# Editing a nanobody against a BrnT family toxin

The starting design is a 126-residue nanobody set against a BrnT family toxin from Spirochaetaceae. All structures and binding outcomes here are computed predictions, and none comes from an assay.

Target: MIFEWDEKKNEINKSRHHISFEDARYVFADPFAVTRVDYNEEEPRWQIMGHIGTELLVLAVYAMRNRNGEEVIRIISARKATS

Starting design: QVQLVESGGGLVQAGGSLRLSCAASGRIDSDDQLGWFRQAQGKEREFVATIIWGGGPTYYTNSVKGRFTISRDDATNTVYLQMNSLKPEDTAIYYCAARSGLRIRIFNDPDAIDYWGQGTQVTVSS

The two are predicted to dock like this:
């Protein structure tokens, strides 16, 4: 699986939410993560909520792209999930 | 192509320990995900534990947290499952599982797995 993101958005996300997109991709390793459809007029989006390690519950927003016949996950934002 | 060969299963008394090994042949990339499933007689194959090959978080099903530890050895391309405080309910065939990369379909789904080992029997007597 290939991940991509806008590096400027990654820097903003690190500054605002203290989560890098490099680390946020690990939420896709959580066997108990849940997904749901999100909506954006420009592009279909999804949300995934899962843990990175034992303590950090993350909500990440992503889109799916096709690059040279390969599916790519584009990470748009990631933040600590609170109730 | 990846081939997975489990070993280390056997018969053990409740409260005892076993260490399962899964030797992987072929190329394993840093974002590949390996892990263990188990299947008790008459039940469906269920997720036990997973690790990201290159480093990162580990995950466990609730019934084994605090008792089982998944780890890896890069030098031998081997994943281990250290099973402590074993209970009769842990009796099952344990399968090593691997998939290429982190993917949208979650590791808990057996259909998301690209490669399976042959399985090794663990029997915990009371």
């Amino acid at each position: 699986m290939i991940f991509e993101w806008d590096e400027k958005k990654n820097e903003i996300n690190k500054s605002r939410h203290h989560i890098s997109f490099e680390d946020a991709r690990y939420v896709f390793a959580d066997p108990f993560a849940v997904t749901r459809v999100d909506y954006n007029e420009e592009e279909p989006r999804w949300q995934i909520m899962g843990h990175i390690g034992t303590e950090l519950l993350v909500l990440a927003v992503y889109a799916m792209r096709n690059r040279n016949g390969e599916e790519v996950i584009r990470i748009i934002s990631a933040r600590k999930a609170t109730s | 192509q990846v081939q997975l060969v489990e070993s280390g299963g056997g018969l053990v008394q409740a409260g005892g320990s076993l260490r399962l090994s899964c030797a992987a042949s072929g190329r394993i990339d840093s974002d590949d995900q390996l892990g263990w499933f188990r299947q008790a007689q008459g039940k469906e194959r269920e997720f036990v534990a997973t690790i990201i090959w290159g480093g990162g978080p580990t995950y466990y099903t609730n019934s084994v947290k605090g008792r089982f530890t998944i780890s890896r050895d890069d030098a031998t391309n081997t994943v281990y499952l250290q099973m402590n405080s074993l209970k009769p309910e842990d009796t099952a065939i344990y399968y090593c599982a691997a998939r290429s990369g982190l993917r949208i379909r979650i590791f808990n789904d057996p259909d998301a797995i690209d490669y399976w080992g042959q399985g090794t029997q663990v029997t915990v007597s009371s």

Residues are numbered sequentially along each chain, without an antibody numbering scheme.

The nanobody sits over the target's helical R25, Y26 and A29 and the following loop, D30 to F32. CDR1 supplies a salt bridge from D31 to target R25. CDR2 covers target Y26, A29 and P31, while framework F47 rests on P31 and F32. CDR3 stretches from P31 to the target's N-terminus and strand residues Y62, M64 and I73.

## Round 1

Problem: Binder I106, in CDR3, packs against target P31. What happens to predicted affinity with I106→S?

Solution: It rises, and this becomes the working design. Serine keeps the packing and adds a hydrogen bond to the P31 backbone. A compact side chain probably fits this spot better.

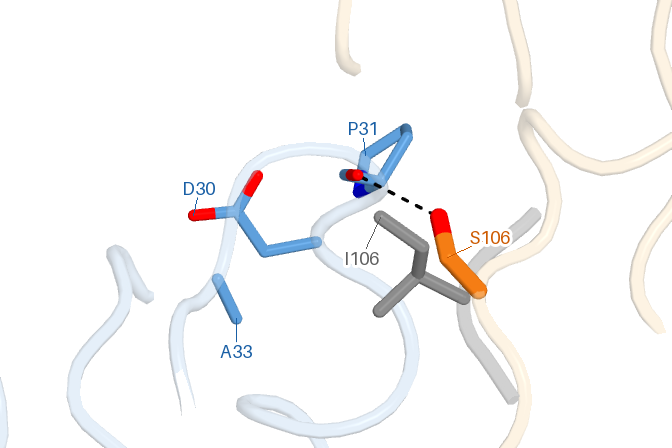
I106→S beside target D30, P31 and A33, with the old side chain gray, the new one orange and target residues blue. In every panel, a dashed line is a polar contact in that particular model; the discussion ignores those that don't recur across predictions.

## Round 2

Problem: Binder R103, in CDR3, lies against target M1. Is it correct that R103→S outperforms the working design in predicted binding?

Solution: Incorrect; performance is on par, so R103 stays. Serine only grazes target M1 and F28, suggesting that the arginine's contact contributes little.

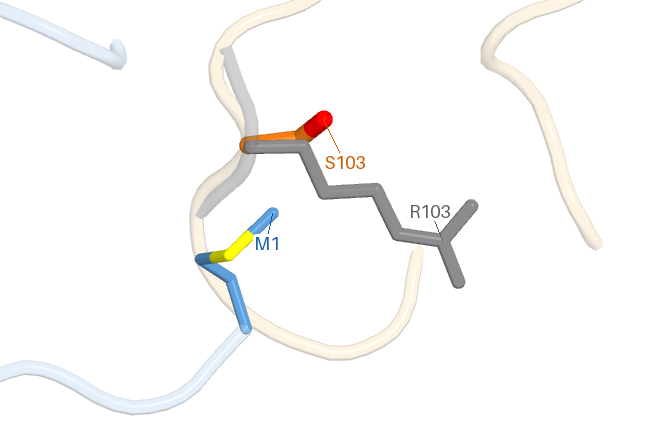
R103→S near target M1.

## Round 3

Problem: Binder S106 packs on target P31 and hydrogen-bonds to its backbone. Judge S106→G: does predicted binding drop?

Solution: Yes, it drops, and serine stays. Glycine hardly reaches P31. Removing the side chain probably costs contact and may loosen the loop.

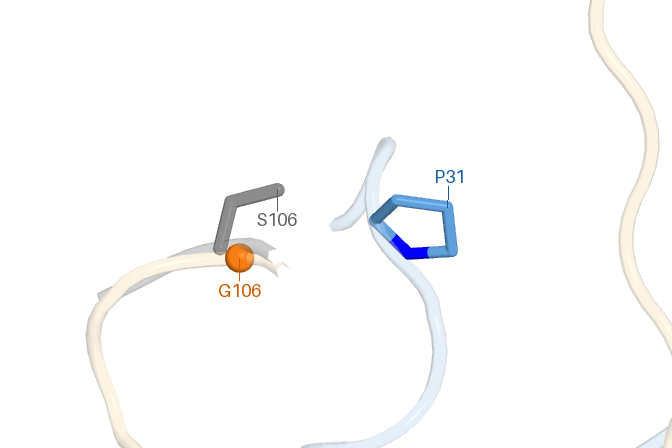
S106→G beside target P31.

## Round 4

Problem: Binder T50 (CDR2) touches target P31. In CDR3, L102 covers target F3, R25, Y26 and A29, and I104 meets M1, F28, M64 and I73. What happens to predicted affinity with T50→Y, L102→W and I104→E together?

Solution: It falls sharply, and the edits are discarded. No reliable complex emerges. Two bulky rings and a charge on a nonpolar patch are all plausible causes, but they cannot be separated.

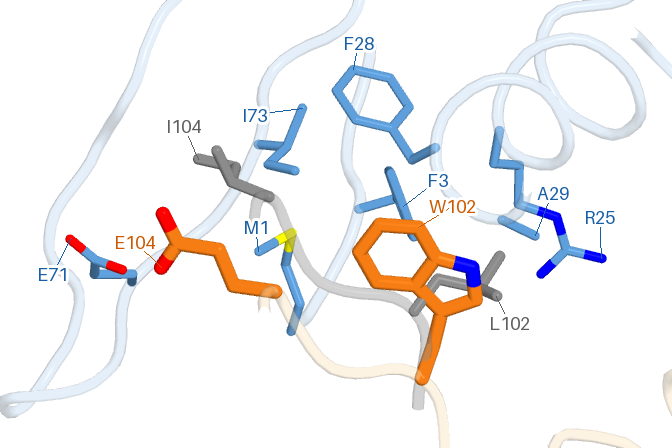
L102→W and I104→E among target residues including F3, R25, F28 and I73.

## Round 5

Problem: Binder G55, in CDR2, brushes target Y26. Is it correct that G55→L improves predicted binding?

Solution: Incorrect; it is about level, and glycine remains. Leucine packs on Y26 and binder D31 gains a hydrogen bond to it, but binder P57 loses its contact with that ring. The changes may cancel.

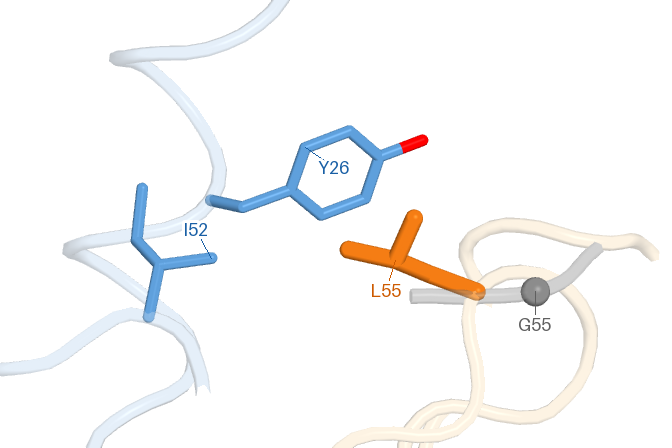
G55→L near target Y26 and I52.

## Round 6

Problem: Binder T50 rests against target P31. Judge T50→W alone: does predicted binding drop?

Solution: Yes, steeply, so threonine stays. The model finds no dependable binding arrangement. Both designs with an aromatic here fare badly, which suggests there is little room beside P31.

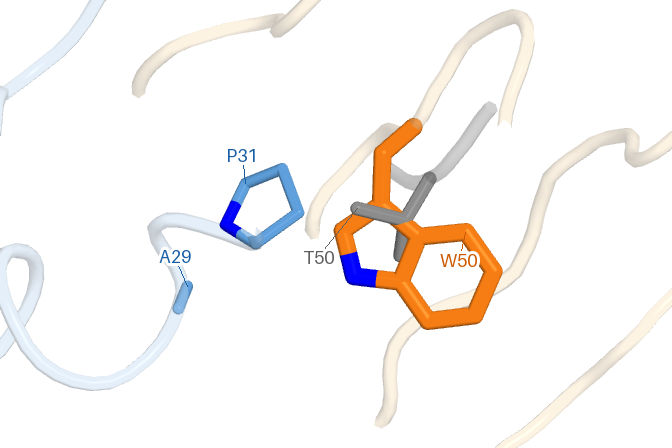
T50→W beside target A29 and P31.

## Round 7

Problem: Binder I52, in CDR2, packs against target Y26 and A29. What happens to predicted affinity with I52→F?

Solution: It falls a long way, and the edit is rejected. The binder has no convincing placement. Phenylalanine is also hydrophobic, so the likely trouble is fitting its broad, rigid ring against the helix.

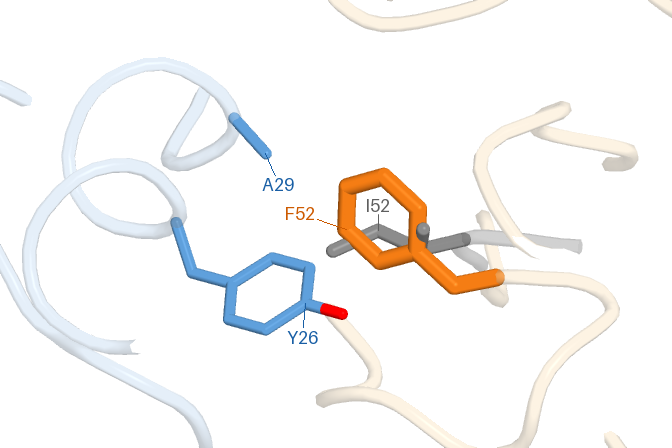
I52→F beside target Y26 and A29.

## Round 8

Problem: Binder Y59, in CDR2, covers target A29, D30, P31 and H51 and hydrogen-bonds to the H51 backbone. Is it correct that Y59→P strengthens predicted binding?

Solution: Incorrect; it underperforms, and tyrosine stays. Proline reaches only target P31 and F32. Binder D31 gains contacts with target Y26, and binder P57 shifts from Y26 to G53. These apparently cannot replace the tyrosine's broad coverage and hydrogen bond.

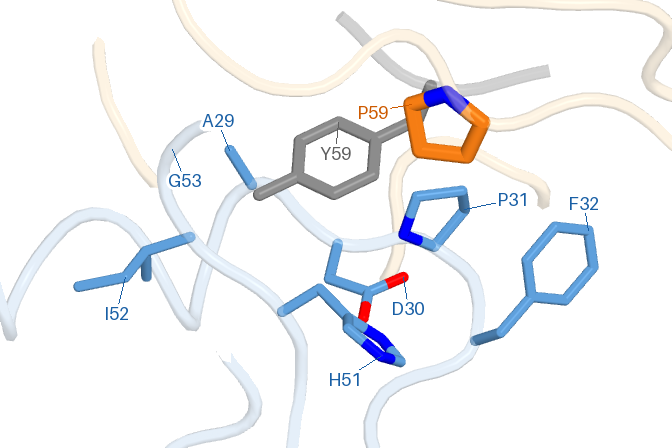
Y59→P near target A29 through F32 and H51 through G53.

## Round 9

Problem: Binder I52 meets target Y26 and A29, while S106 and N108 (CDR3) each pack on target P31 and hydrogen-bond to its backbone. Judge I52→T, S106→D and N108→G together: does predicted binding drop?

Solution: Yes, severely, and none is kept. No trustworthy pose results. Reduced nonpolar packing, a negative charge near target D30 and the missing asparagine could each contribute.

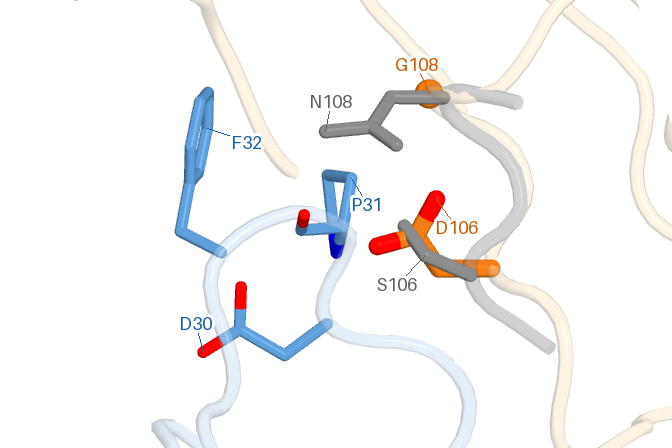
S106→D and N108→G near target D30, P31 and F32.

## Round 10

Problem: Binder S106 has both packing and a hydrogen bond with target P31. What happens to predicted affinity with S106→P?

Solution: It holds steady, and serine is retained. Proline keeps the packing without the hydrogen bond. Elsewhere, binder D31 gains a hydrogen bond to target Y26, while binder P57 leaves that ring. The bond at 106 thus seems dispensable when a compact side chain maintains contact.

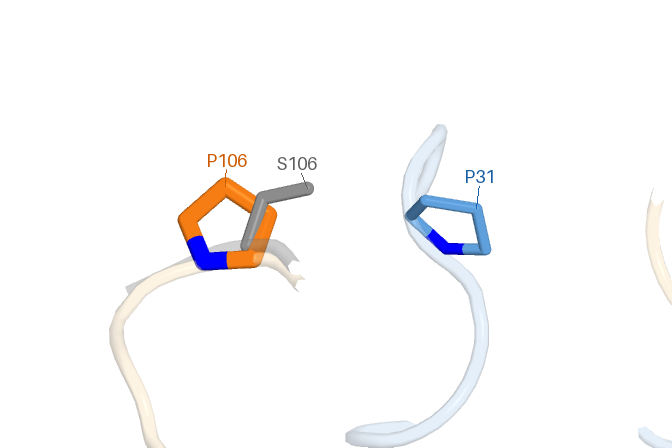
S106→P beside target P31.

## Round 11

Problem: Binder Q33 (CDR1) packs on target A29 and hydrogen-bonds to its backbone. Binder I52 touches target Y26 and A29, and P57 (CDR2) touches target Y26 and I52. Is it correct that combining Q33→A, I52→F and P57→I improves predicted binding?

Solution: Incorrect; it underperforms badly and is discarded. The complex cannot be modelled with confidence. I52→F alone did the same, so little can be inferred about the other two edits.

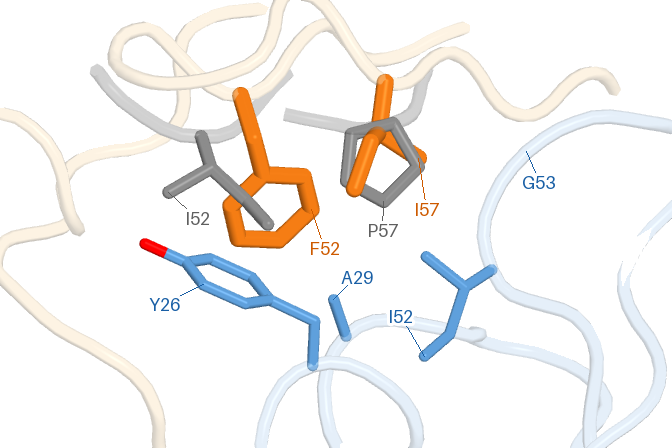
P57→I and I52→F near target Y26, A29, I52 and G53.

## Round 12

Problem: Binder P57 lies against target Y26 and I52. Judge P57→Y: does predicted binding drop?

Solution: No, it climbs, and Y57 joins the working design. Tyrosine keeps both contacts and extends to target G53, while binder L102 picks up target F28. The larger ring probably covers this mostly nonpolar patch more fully.

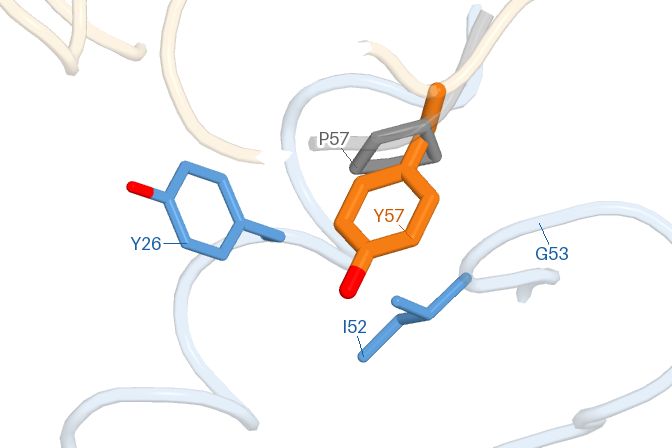
P57→Y beside target Y26, I52 and G53.

## Round 13

Problem: Binder D29, in CDR1, makes no lasting contact with the target. What happens to predicted affinity with D29→S?

Solution: It is essentially unchanged, and the working design stands. Serine makes no lasting contact either, so this position appears to lie outside the interface.

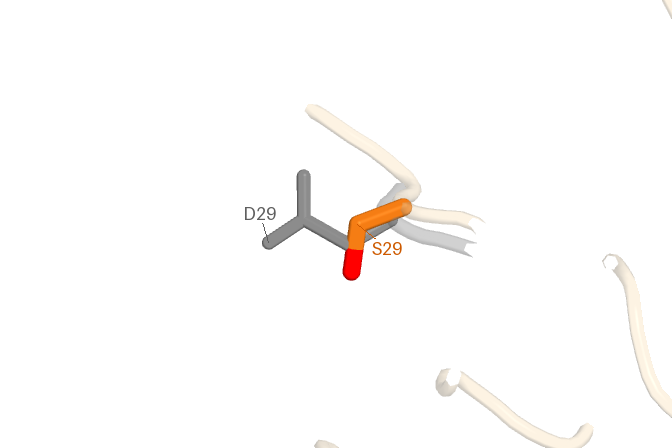
D29→S, with no target residue close enough to be drawn.

## Round 14

Problem: Binder Q33 touches target A29 and hydrogen-bonds to its backbone. Is it correct that Q33→Y outperforms the working design in predicted binding?

Solution: Incorrect; it falls far behind, and glutamine stays. No credible pose is found. Tyrosine probably cannot reproduce the amide's hydrogen bond within the space available.

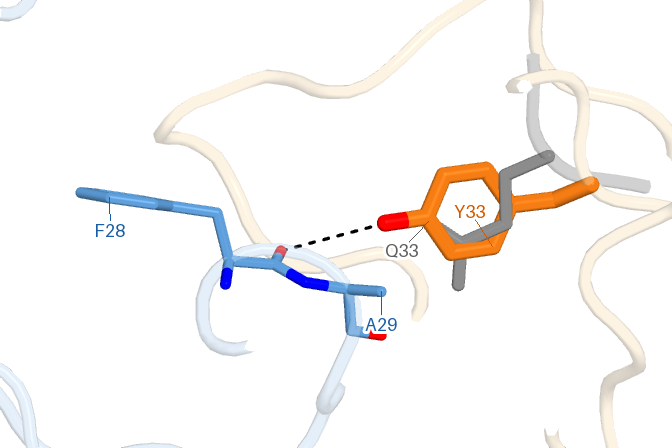
Q33→Y near target F28 and A29.

## Round 15

Problem: Binder G54 (CDR2) grazes target Y26, Y57 covers target Y26, I52 and G53, and R103 skims target M1 and F28. Judge G54→A, Y57→R and R103→T together: does predicted binding drop?

Solution: Yes, it drops, and the edits are set aside. A54 has no steady contact, R57 retains only target G53, and T103 remains marginal. Binder D31 gains contacts with target Y26, but L102 loses target F28. Losing the ring at 57 is a likely cause, though that edit is not isolated.

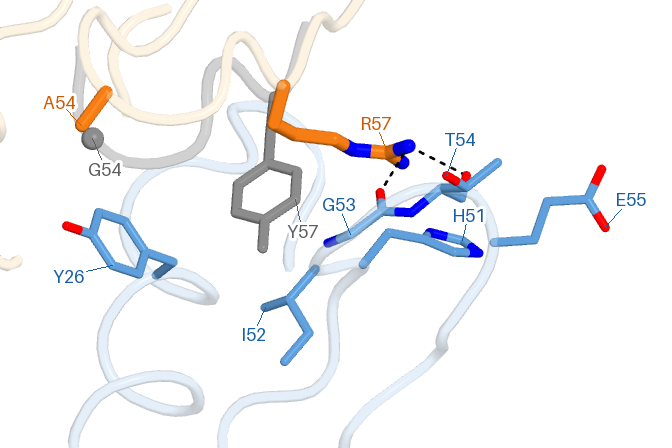
Y57→R and G54→A near target Y26 and H51 through E55.

## Round 16

Problem: Binder D29 has no steady target contact, I52 packs on target Y26 and A29, and I104 now touches target M64 and I73. What happens to predicted affinity with D29→S, I52→L and I104→Q together?

Solution: It rises, and all three enter the working design. L52 preserves its predecessor's contacts. Q104 packs on target W46, Y62 and M64 and hydrogen-bonds to Y62. Binder Y59 and R99 gain hydrogen bonds to the backbones of target G53 and F28, respectively.

Glutamine plausibly suits a surface offering both nonpolar area and a tyrosine hydroxyl. D29→S alone was neutral, so the gain probably comes from the other two edits, whose shares are unknown.

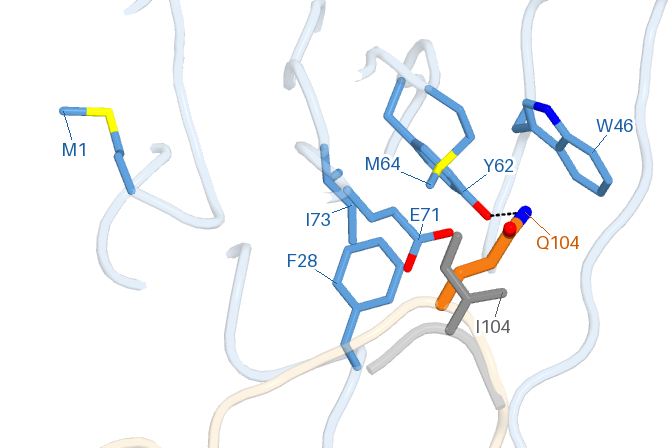
I104→Q among target residues including W46, Y62, M64 and I73.

## Round 17

Problem: Binder L102 packs against target F3, R25, Y26, F28 and A29. Is it correct that L102→T improves predicted binding?

Solution: Incorrect; it underperforms by a wide margin, and leucine stays. Threonine keeps only target F3 and F28, and binder Q104 loses target W46. The shorter, more polar side chain probably leaves this pocket underfilled.

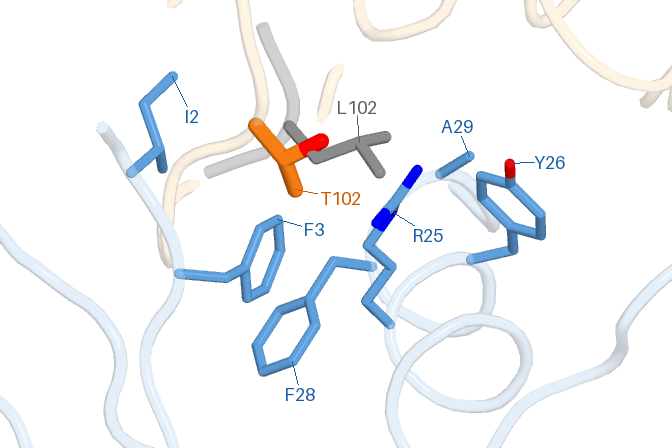
L102→T among target I2, F3, R25, Y26, F28 and A29.

## The best design

The round 16 design is the best overall, carrying D29→S, I52→L, P57→Y, I104→Q and I106→S. It is predicted to bind far better than the start, with a confidently modelled interface.

Final design: QVQLVESGGGLVQAGGSLRLSCAASGRISSDDQLGWFRQAQGKEREFVATILWGGGYTYYTNSVKGRFTISRDDATNTVYLQMNSLKPEDTAIYYCAARSGLRQRSFNDPDAIDYWGQGTQVTVSS

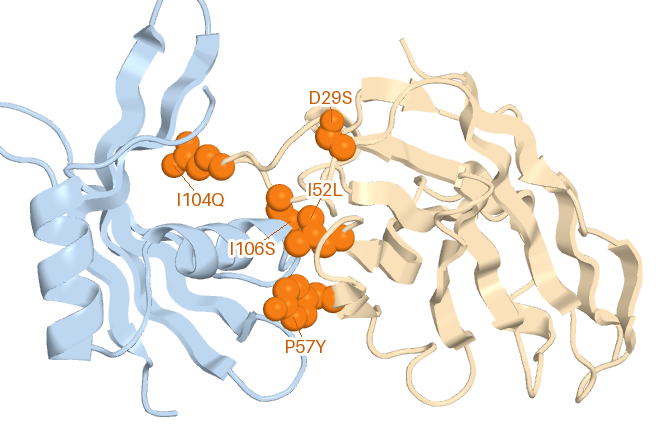
The whole final complex, with the target pale blue, the binder pale orange and side chains that differ from the start as orange spheres.

## What this target wants

The predictions favor close nonpolar packing over target R25 to P31, supported by hydrogen bonds to the target backbone. On the binder, that means leucine at 102, leucine or isoleucine at 52, and tyrosines at 57 and 59. Target P31 suits compact neighbors: threonine at binder 50 and serine or proline at 106.

Binder Q33 supplies a backbone hydrogen bond, and Q104 appears to suit target W46, Y62 and M64. Binder D31, F47 and N108 keep their starting contacts, though none is tested alone. Binder positions 29, 55 and 103 tolerate the single edits tried.

The predictions disfavor bulky aromatics at binder 33, 50 and 52, threonine at 102, proline at 59, and either glycine or the bulkier isoleucine at 106.